How does a nanobody hold a surface where greasy side chains lie among charges and exposed backbone? It has to cover the nonpolar parts without leaving polar groups cut off from both water and a partner. That is the problem at this site, made of helix, strand and loop, on the sublancin immunity protein SunI-like PH domain-containing protein of Sutcliffiella horikoshii. Every structure here is computed, and every effect is a model's estimate for the interface, not a measurement.

Target sequence: MIGMEVKVTIKGENLIIKWQFSTISVPLSTILSVENDPTYSGTDKHALRIGFPSGHSDRVVIRTKSDTYLIFTSNGGLTDKIRSYISL

Starting nanobody: QVQLQESGGGLVQPGGSLRLSCAASGRGVGTANMSWFRQAPGKEREFVAVAIWRGGSAFYADSVQGRFTVSRDDAKNTVYLQMNSLKPEDTAVYYCAIYMRDSSGNYRFYWGQGTQVTVSA

This is the structural model for those sequences.
Amino acid sequence: MIGMEVKVTIKGENLIIKWQFSTISVPLSTILSVENDPTYSGTDKHALRIGFPSGHSDRVVIRTKSDTYLIFTSNGGLTDKIRSYISL
Amino acid sequence: QVQLQESGGGLVQPGGSLRLSCAASGRGVGTANMSWFRQAPGKEREFVAVAIWRGGSAFYADSVQGRFTVSRDDAKNTVYLQMNSLKPEDTAVYYCAIYMRDSSGNYRFYWGQGTQVTVSA
């Protein structure tokens, strides 16, 4: 199994989450919390899952007004990077 | 009243360097992360770098990683962007920004006026 790391940036006022050929755009104003929760599965809440869970120890949970996003990553700093965009 | 003022833009040859500055004033700016964005003609404004309040940490867009360095002078509420190894694709208006709550509690960006950087032979 070969996976690429999830990457994030900002375009306009949106968080951009890229993985492989997929791009997800999340309005910054809708984000309620960003946490690193390695125990979060997301199955019961129908979280939108991004990345491969195998081989990655970190789970970045982004909760918004309408959706929850679960990012699987080996980048332990990804939570802090996303939080830096919104001064949390 | 948050105000941001950029300076230091100009014309430079490819491979050259520039240092941008942004002075911030207003309630709450001293504890806010300070960011740089840029906008090329016909493109959306895009993230460049963020300087984290406390600790000196920073994050960069992939396109500038290793070439740009952001730093801050907390005594002056000023953020700097040192731009090295400049390329024509770095040509843009560069904006200083803070994302924080307004008086109504809604998060929004506060922007400076922008400073033009042009990289051409």
């Amino acid at each position: 199994m070969i996976g690429m790391e999830v990457k994030v940036t900002i375009k306009g006022e949106n968080l951009i989450i890229k993985w492989q050929f997929s791009t997800i755009s999340v309005p910054l104003s809708t984000i309620l919390s960003v946490e690193n929760d390695p125990t979060y599965s997301g199955t019961d809440k129908h979280a939108l899952r991004i990345g491969f869970p195998s081989g990655h120890s970190d789970r970045v949970v982004i909760r918004t007004k309408s959706d929850t996003y679960l990012i699987f990553t080996s980048n332990g700093g990804l939570t802090d990077k996303i939080r830096s965009y919104i001064s949390l | 009243q948050v105000q941001l003022q950029e300076s230091g833009g100009g014309l430079v040859q490819p491979g050259g360097s520039l240092r941008l500055s942004c002075a911030a004033s207003g309630r709450g700016v001293g504890t806010a992360n300070m960011s740089w964005f840029r906008q090329a003609p016909g493109k959306e404004r895009e993230f460049v770098a963020v300087a984290i309040w406390r600790g000196g940490s920073a994050f960069y867009a992939d396109s500038v990683q290793g070439r740009f360095t952001v730093s801050r002078d907390d005594a002056k509420n000023t953020v700097y962007l040192q731009m090295n190894s400049l390329k024509p694709e770095d040509t843009a208006v560069y904006y200083c920004a803070i994302y924080m709550r307004d008086s109504s509690g809604n998060y929004r960006f506060y922007w400076g006026q922008g400073t033009q950087v042009t990289v051409s032979a």

Numbering runs sequentially along each chain, not by an antibody scheme. At the start, the nanobody's framework residues F37 and F47 rest on target I10, with F47 also reaching Y85, and its D62 forms a salt bridge with target K7. The three CDR loops add further contacts. Each candidate is made from the best design so far and compared with it, and mutations always refer to the nanobody.

What happens with N33->G, Y99->W and Y107->H together? In CDR1, N33 hydrogen-bonds to the backbone of target S84. In CDR3, Y99 lies against target L28 and I86 and hydrogen-bonds to the backbones of S29 and, through its own main chain, S87, while Y107 only grazes I86.

Predicted affinity is much lower, and the model finds no dependable arrangement for the pair. Glycine cannot make asparagine's side-chain hydrogen bond, but the three changes cannot be separated here.

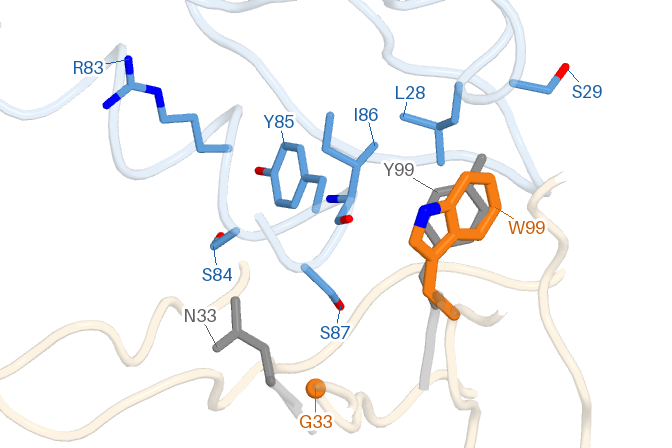
Y99->W and N33->G near target L28, S29, S84 and I86, with old side chains in gray, new ones in orange and target residues in blue. In every panel, a dashed line is a polar contact in that particular model; only those that persist from model to model count as bonds in the text.

What does A32->K do? This CDR1 alanine has no lasting contact with the target.

It brings much lower predicted affinity and an uncertain placement of the nanobody. No lost contact explains the result.

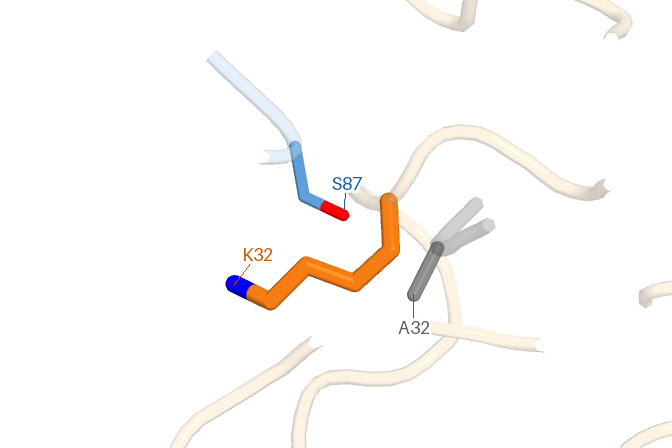
A32->K with target S87.

How does Y99->W fare alone? The tyrosine covers target L28 and I86 and makes hydrogen bonds to S29 and S87.

Predicted affinity is essentially unchanged, so the starting design stays. Tryptophan lies against L28, S29 and I86 without those hydrogen bonds, and its broader ring may make up for them. This mutation alone therefore does not account for the first candidate's drop.

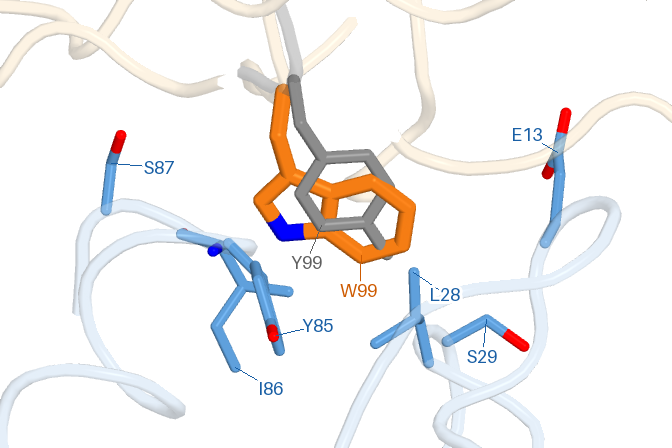
Y99->W among target L28, S29, I86 and S87.

And Y99->T? Threonine puts a short, branched side chain where the ring meets target L28 and I86.

Here predicted affinity is lower, with no trustworthy model of the complex. Since tryptophan is tolerated, the likely shortcoming is reach: threonine keeps a hydroxyl but is too small to cover both hydrophobic residues.

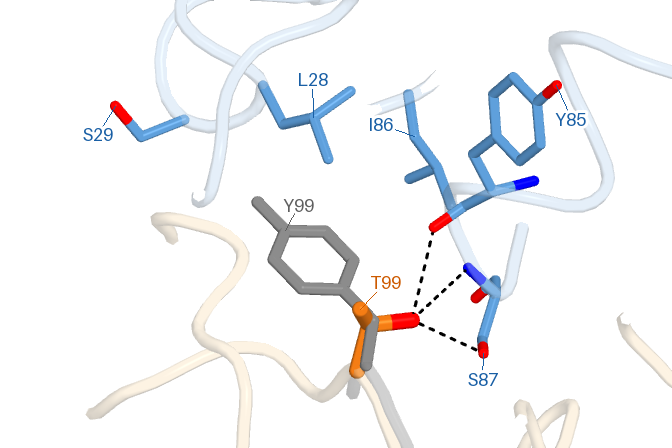
Y99->T beside target L28, S29 and I86.

What follows from F109->K? This CDR3 phenylalanine sits against target E13 and L28.

The candidate has far lower predicted affinity and no settled binding position. Lysine could in principle pair with E13, but losing a flat nonpolar ring and bringing a charge near L28 probably costs more.

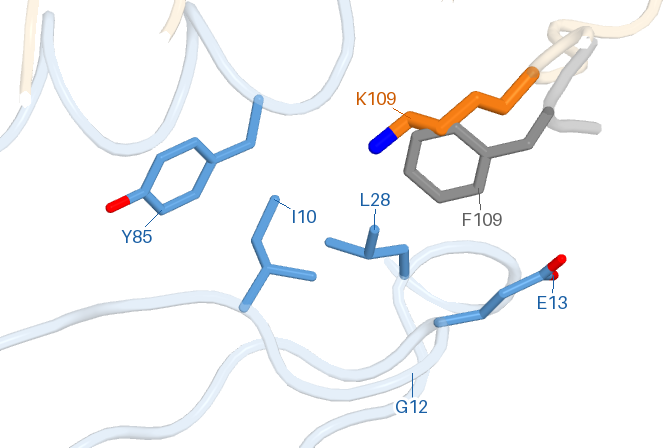
F109->K, overlaid on the earlier design's pose, near target I10, E13 and L28.

How do F59->W, Y99->M and F109->R act together? F59, in CDR2, lies along target D80, K81 and S84. Y99 covers L28 and I86, and F109 meets E13 and L28.

Predicted affinity is much lower, and the docking is unreliable. Both rings on L28 give way to flexible chains, one of them charged, which may be the cause. The larger ring at 59 cannot be judged separately.

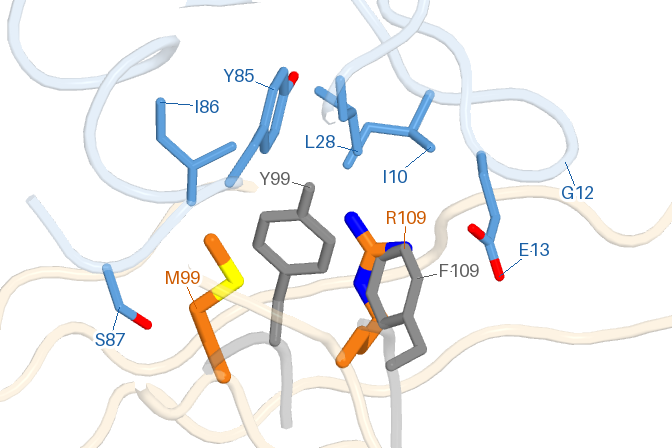
F109->R and Y99->M, overlaid on the earlier pose, near target E13, L28 and I86.

What about I52->N, F59->W and F109->K? I52, in CDR2, rests on target S84, next to F59 on D80, K81 and S84. F109 touches E13 and L28.

The result is far lower predicted affinity, without a credible pose. F109->K has a similar effect by itself, so this says little about the CDR2 mutations.

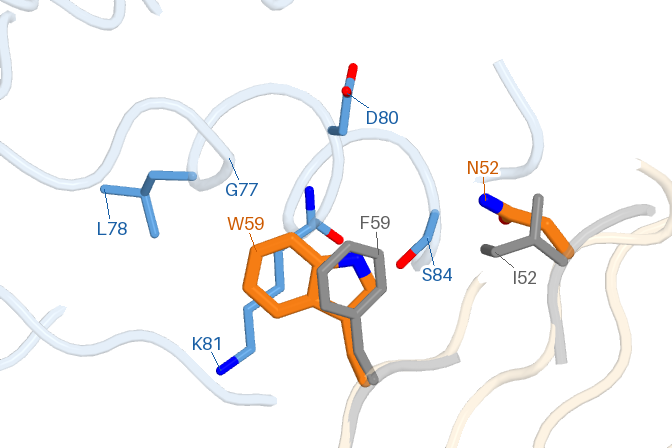
F59->W and I52->N, overlaid on the earlier pose, along target D80, K81 and S84.

What does Y107->M change? The tyrosine makes only glancing contact with target I86.

Predicted affinity is higher, and this candidate becomes the best design so far, carrying M107 forward. Methionine also just brushes I86. A flexible nonpolar chain may sit more easily at the rim, but the contacts do not explain the gain.

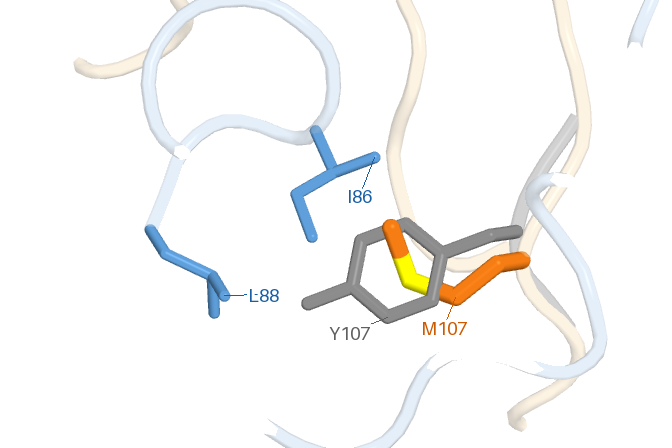
Y107->M near target I86 and L88.

How does the design respond to I52->L, F59->I and Y99->E? I52 touches target S84, and F59 spans D80, K81 and S84. Y99 still covers L28 and I86, and now hydrogen-bonds to the backbone of L28 as well as to S29 and S87.

Much lower predicted affinity follows, and the model cannot place the nanobody with confidence. Glutamate between nonpolar residues is a plausible culprit, though the altered CDR2 packing may contribute.

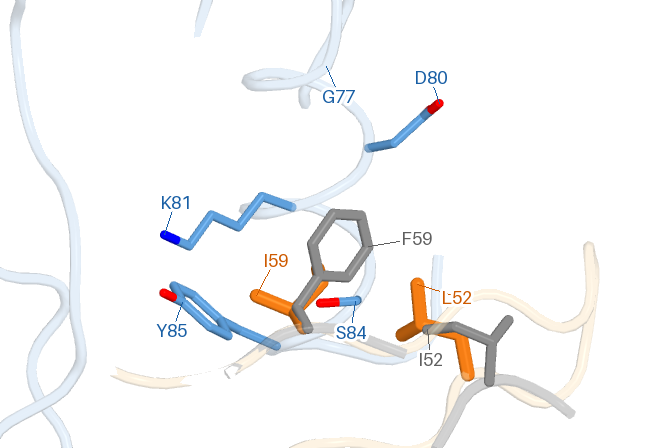
F59->I and I52->L, overlaid on the earlier pose, by target D80, K81 and S84.

What is the effect of V50->L? This CDR2 valine lightly touches target S84.

With one added carbon, predicted affinity is far lower and the pose is in doubt. Leucine is longer and branches farther from the backbone, so it may crowd the target helix or its own neighbours. A light contact need not mean spare room.

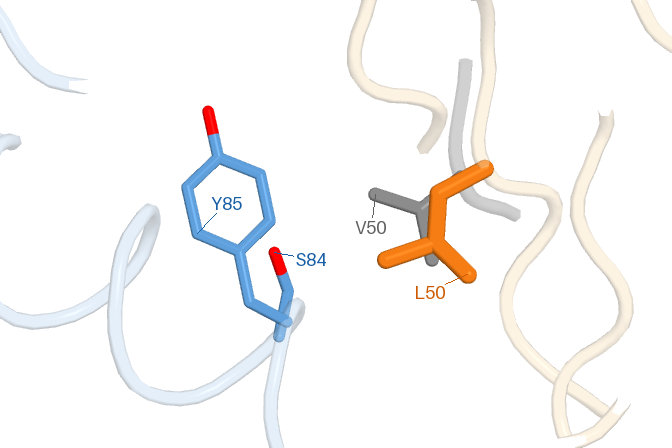
V50->L beside target S84 and Y85.

Where do I52->N, F59->L and F109->H lead? The original residues touch, respectively, target S84, the stretch of D80, K81 and S84, and the pair E13 and L28.

They lead to much lower predicted affinity and no well-defined complex. Each replacement is smaller or more polar, so reduced nonpolar cover is a reasonable guess, with no single mutation identified as the cause.

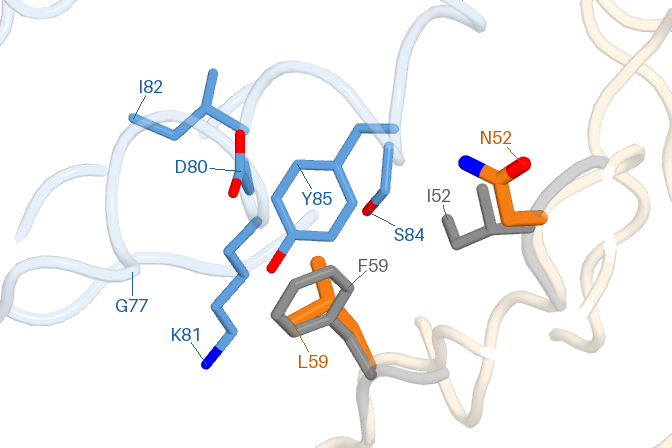
F59->L and I52->N, overlaid on the earlier pose, near target D80, K81 and S84.

What comes of N33->S, V50->L and Y99->W? N33 hydrogen-bonds to the backbone of target S84, which V50 skims. Y99 covers L28 and I86 and bonds to nearby backbone.

Predicted affinity is far lower, and no convincing pose emerges. V50->L could account for this alone. Serine may be too short to keep the bond to S84, but that is not isolated here.

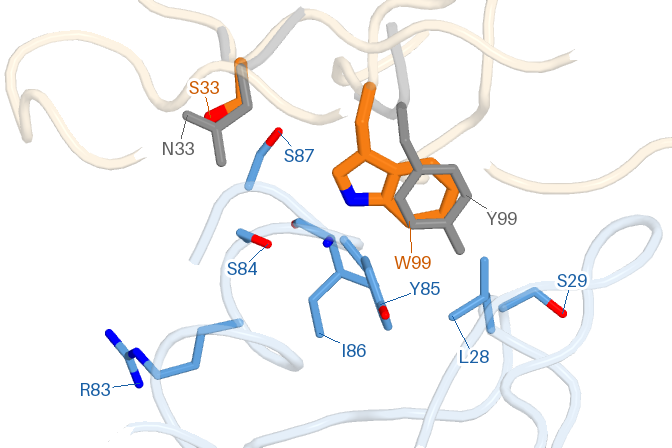
Y99->W and N33->S, overlaid on the earlier pose, near target L28, S84 and I86.

How do F59->V, Y99->E and F109->R fare? These replace the rings lying on target D80, K81 and S84, on L28 and I86, and on E13 and L28.

This combination has much lower predicted affinity and an unresolved binding mode. Removing three aromatic surfaces while putting two charges near L28 probably leaves little hydrophobic packing.

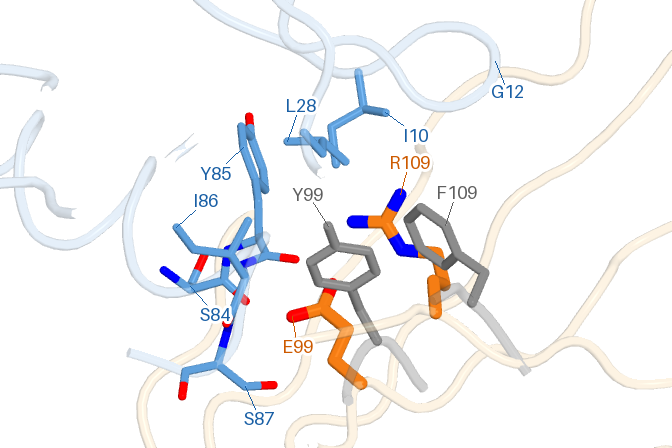
Y99->E and F109->R, overlaid on the earlier pose, around target I10, L28 and I86.

What does N33->F do on its own? The asparagine offers a hydrogen bond to the backbone of target S84.

The model gives far lower predicted affinity and no firm placement. Phenylalanine cannot make that bond and may also be too bulky. The glycine and serine candidates fit a need for asparagine's polar reach, although both carry other mutations.

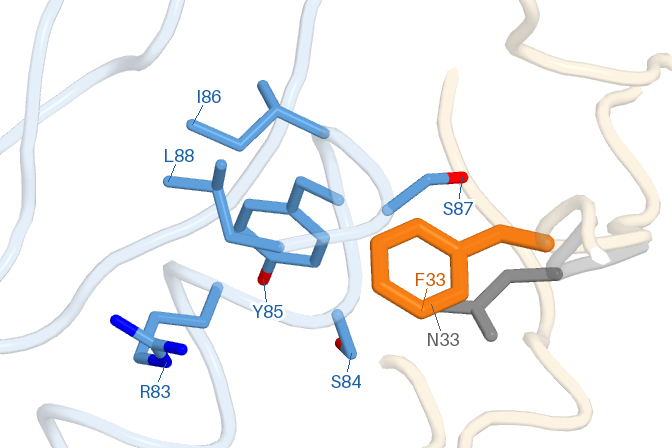
N33->F, overlaid on the earlier pose, beside target S84, I86 and S87.

What happens with A32->K, Y99->F and N106->V? Neither A32 nor CDR3's N106 holds a steady contact with the target. Y99 covers L28 and I86 and bonds to the backbones of L28, S29 and S87.

Predicted affinity is higher, and all three mutations join the best design so far. F99 keeps the packing on L28 and I86 without the hydrogen bonds, suggesting that the ring matters more than the hydroxyl. K32 grazes target S87, V106 stays clear of the target, and N33 gains a main-chain hydrogen bond to S87. No one mutation can take the credit. A32->K is strongly unfavorable alone in the starting design, so its effect apparently depends on the surrounding sequence.

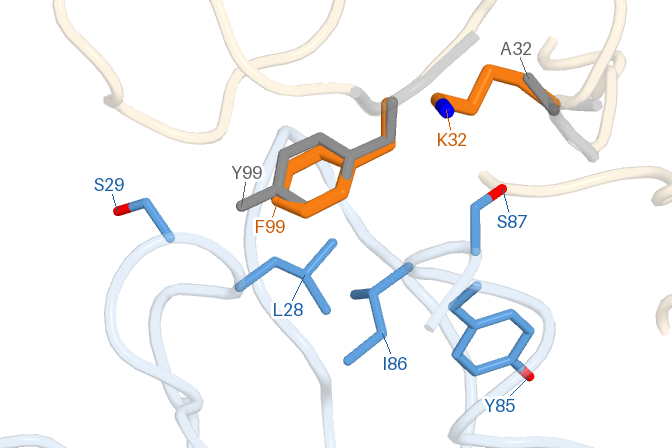
Y99->F and A32->K near target L28, I86 and S87.

And what of I52->T, F99->W and M100->Q? I52 rests on target S84, F99 covers L28 and I86, and M100, in CDR3, has no persistent target contact.

The candidate has higher predicted affinity, and all three mutations are kept. W99 reaches target E13, L28, S29 and I86, T52 only skims S84, and Q100 makes no steady contact. Elsewhere, V50 now presses on S84, the backbone of nanobody Y60 hydrogen-bonds to target K81, and F109 extends to I10. The smaller residue at 52 may let the helix settle closer. Tryptophan at 99 is neutral in the starting design, so the gain belongs to the combination as a whole.

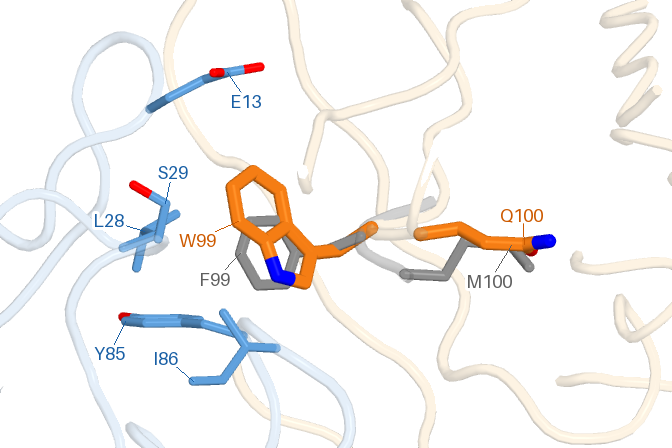
F99->W and M100->Q with target E13, L28, S29 and I86.

That candidate is the best overall, differing from the start by A32->K, I52->T, Y99->W, M100->Q, N106->V and Y107->M. Its predicted affinity is much higher than the starting design's, though the modelled interface is only moderately confident.

Final nanobody: QVQLQESGGGLVQPGGSLRLSCAASGRGVGTKNMSWFRQAPGKEREFVAVATWRGGSAFYADSVQGRFTVSRDDAKNTVYLQMNSLKPEDTAVYYCAIWQRDSSGVMRFYWGQGTQVTVSA

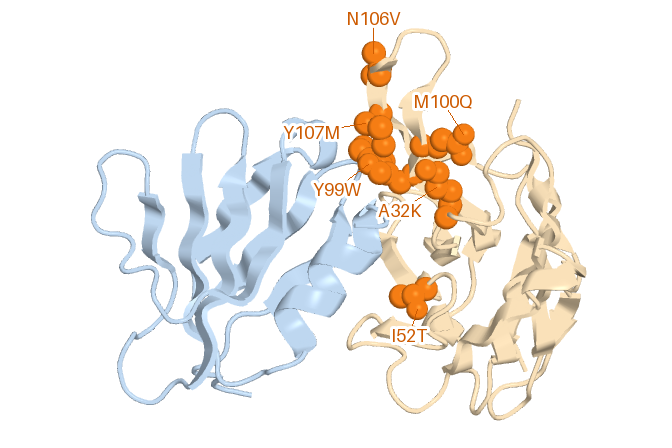
The whole final complex, with the target in pale blue, the nanobody in pale orange and the side chains that differ from the start as orange spheres.

The predictions favor aromatic cover for this target's nonpolar patches. Nanobody position 99 suits a large ring over target L28 and I86, with the hydroxyl dispensable, and 109 suits phenylalanine against I10, E13 and L28. F59 along target D80, K81 and S84 is worth keeping, although it is only ever changed in combinations. The framework's F37 and F47 on I10, and D62 paired with K7, persist but are untested.

Around target S84, the predictions favor compact side chains: asparagine at 33 to bond to the backbone, and valine at 50. At the rim, methionine is preferred to tyrosine at 107, while the changes at 32, 52, 100 and 106 are supported only in combination. They disfavor a short side chain at 99, charges in place of the rings on L28, and extra bulk at 33 or 50.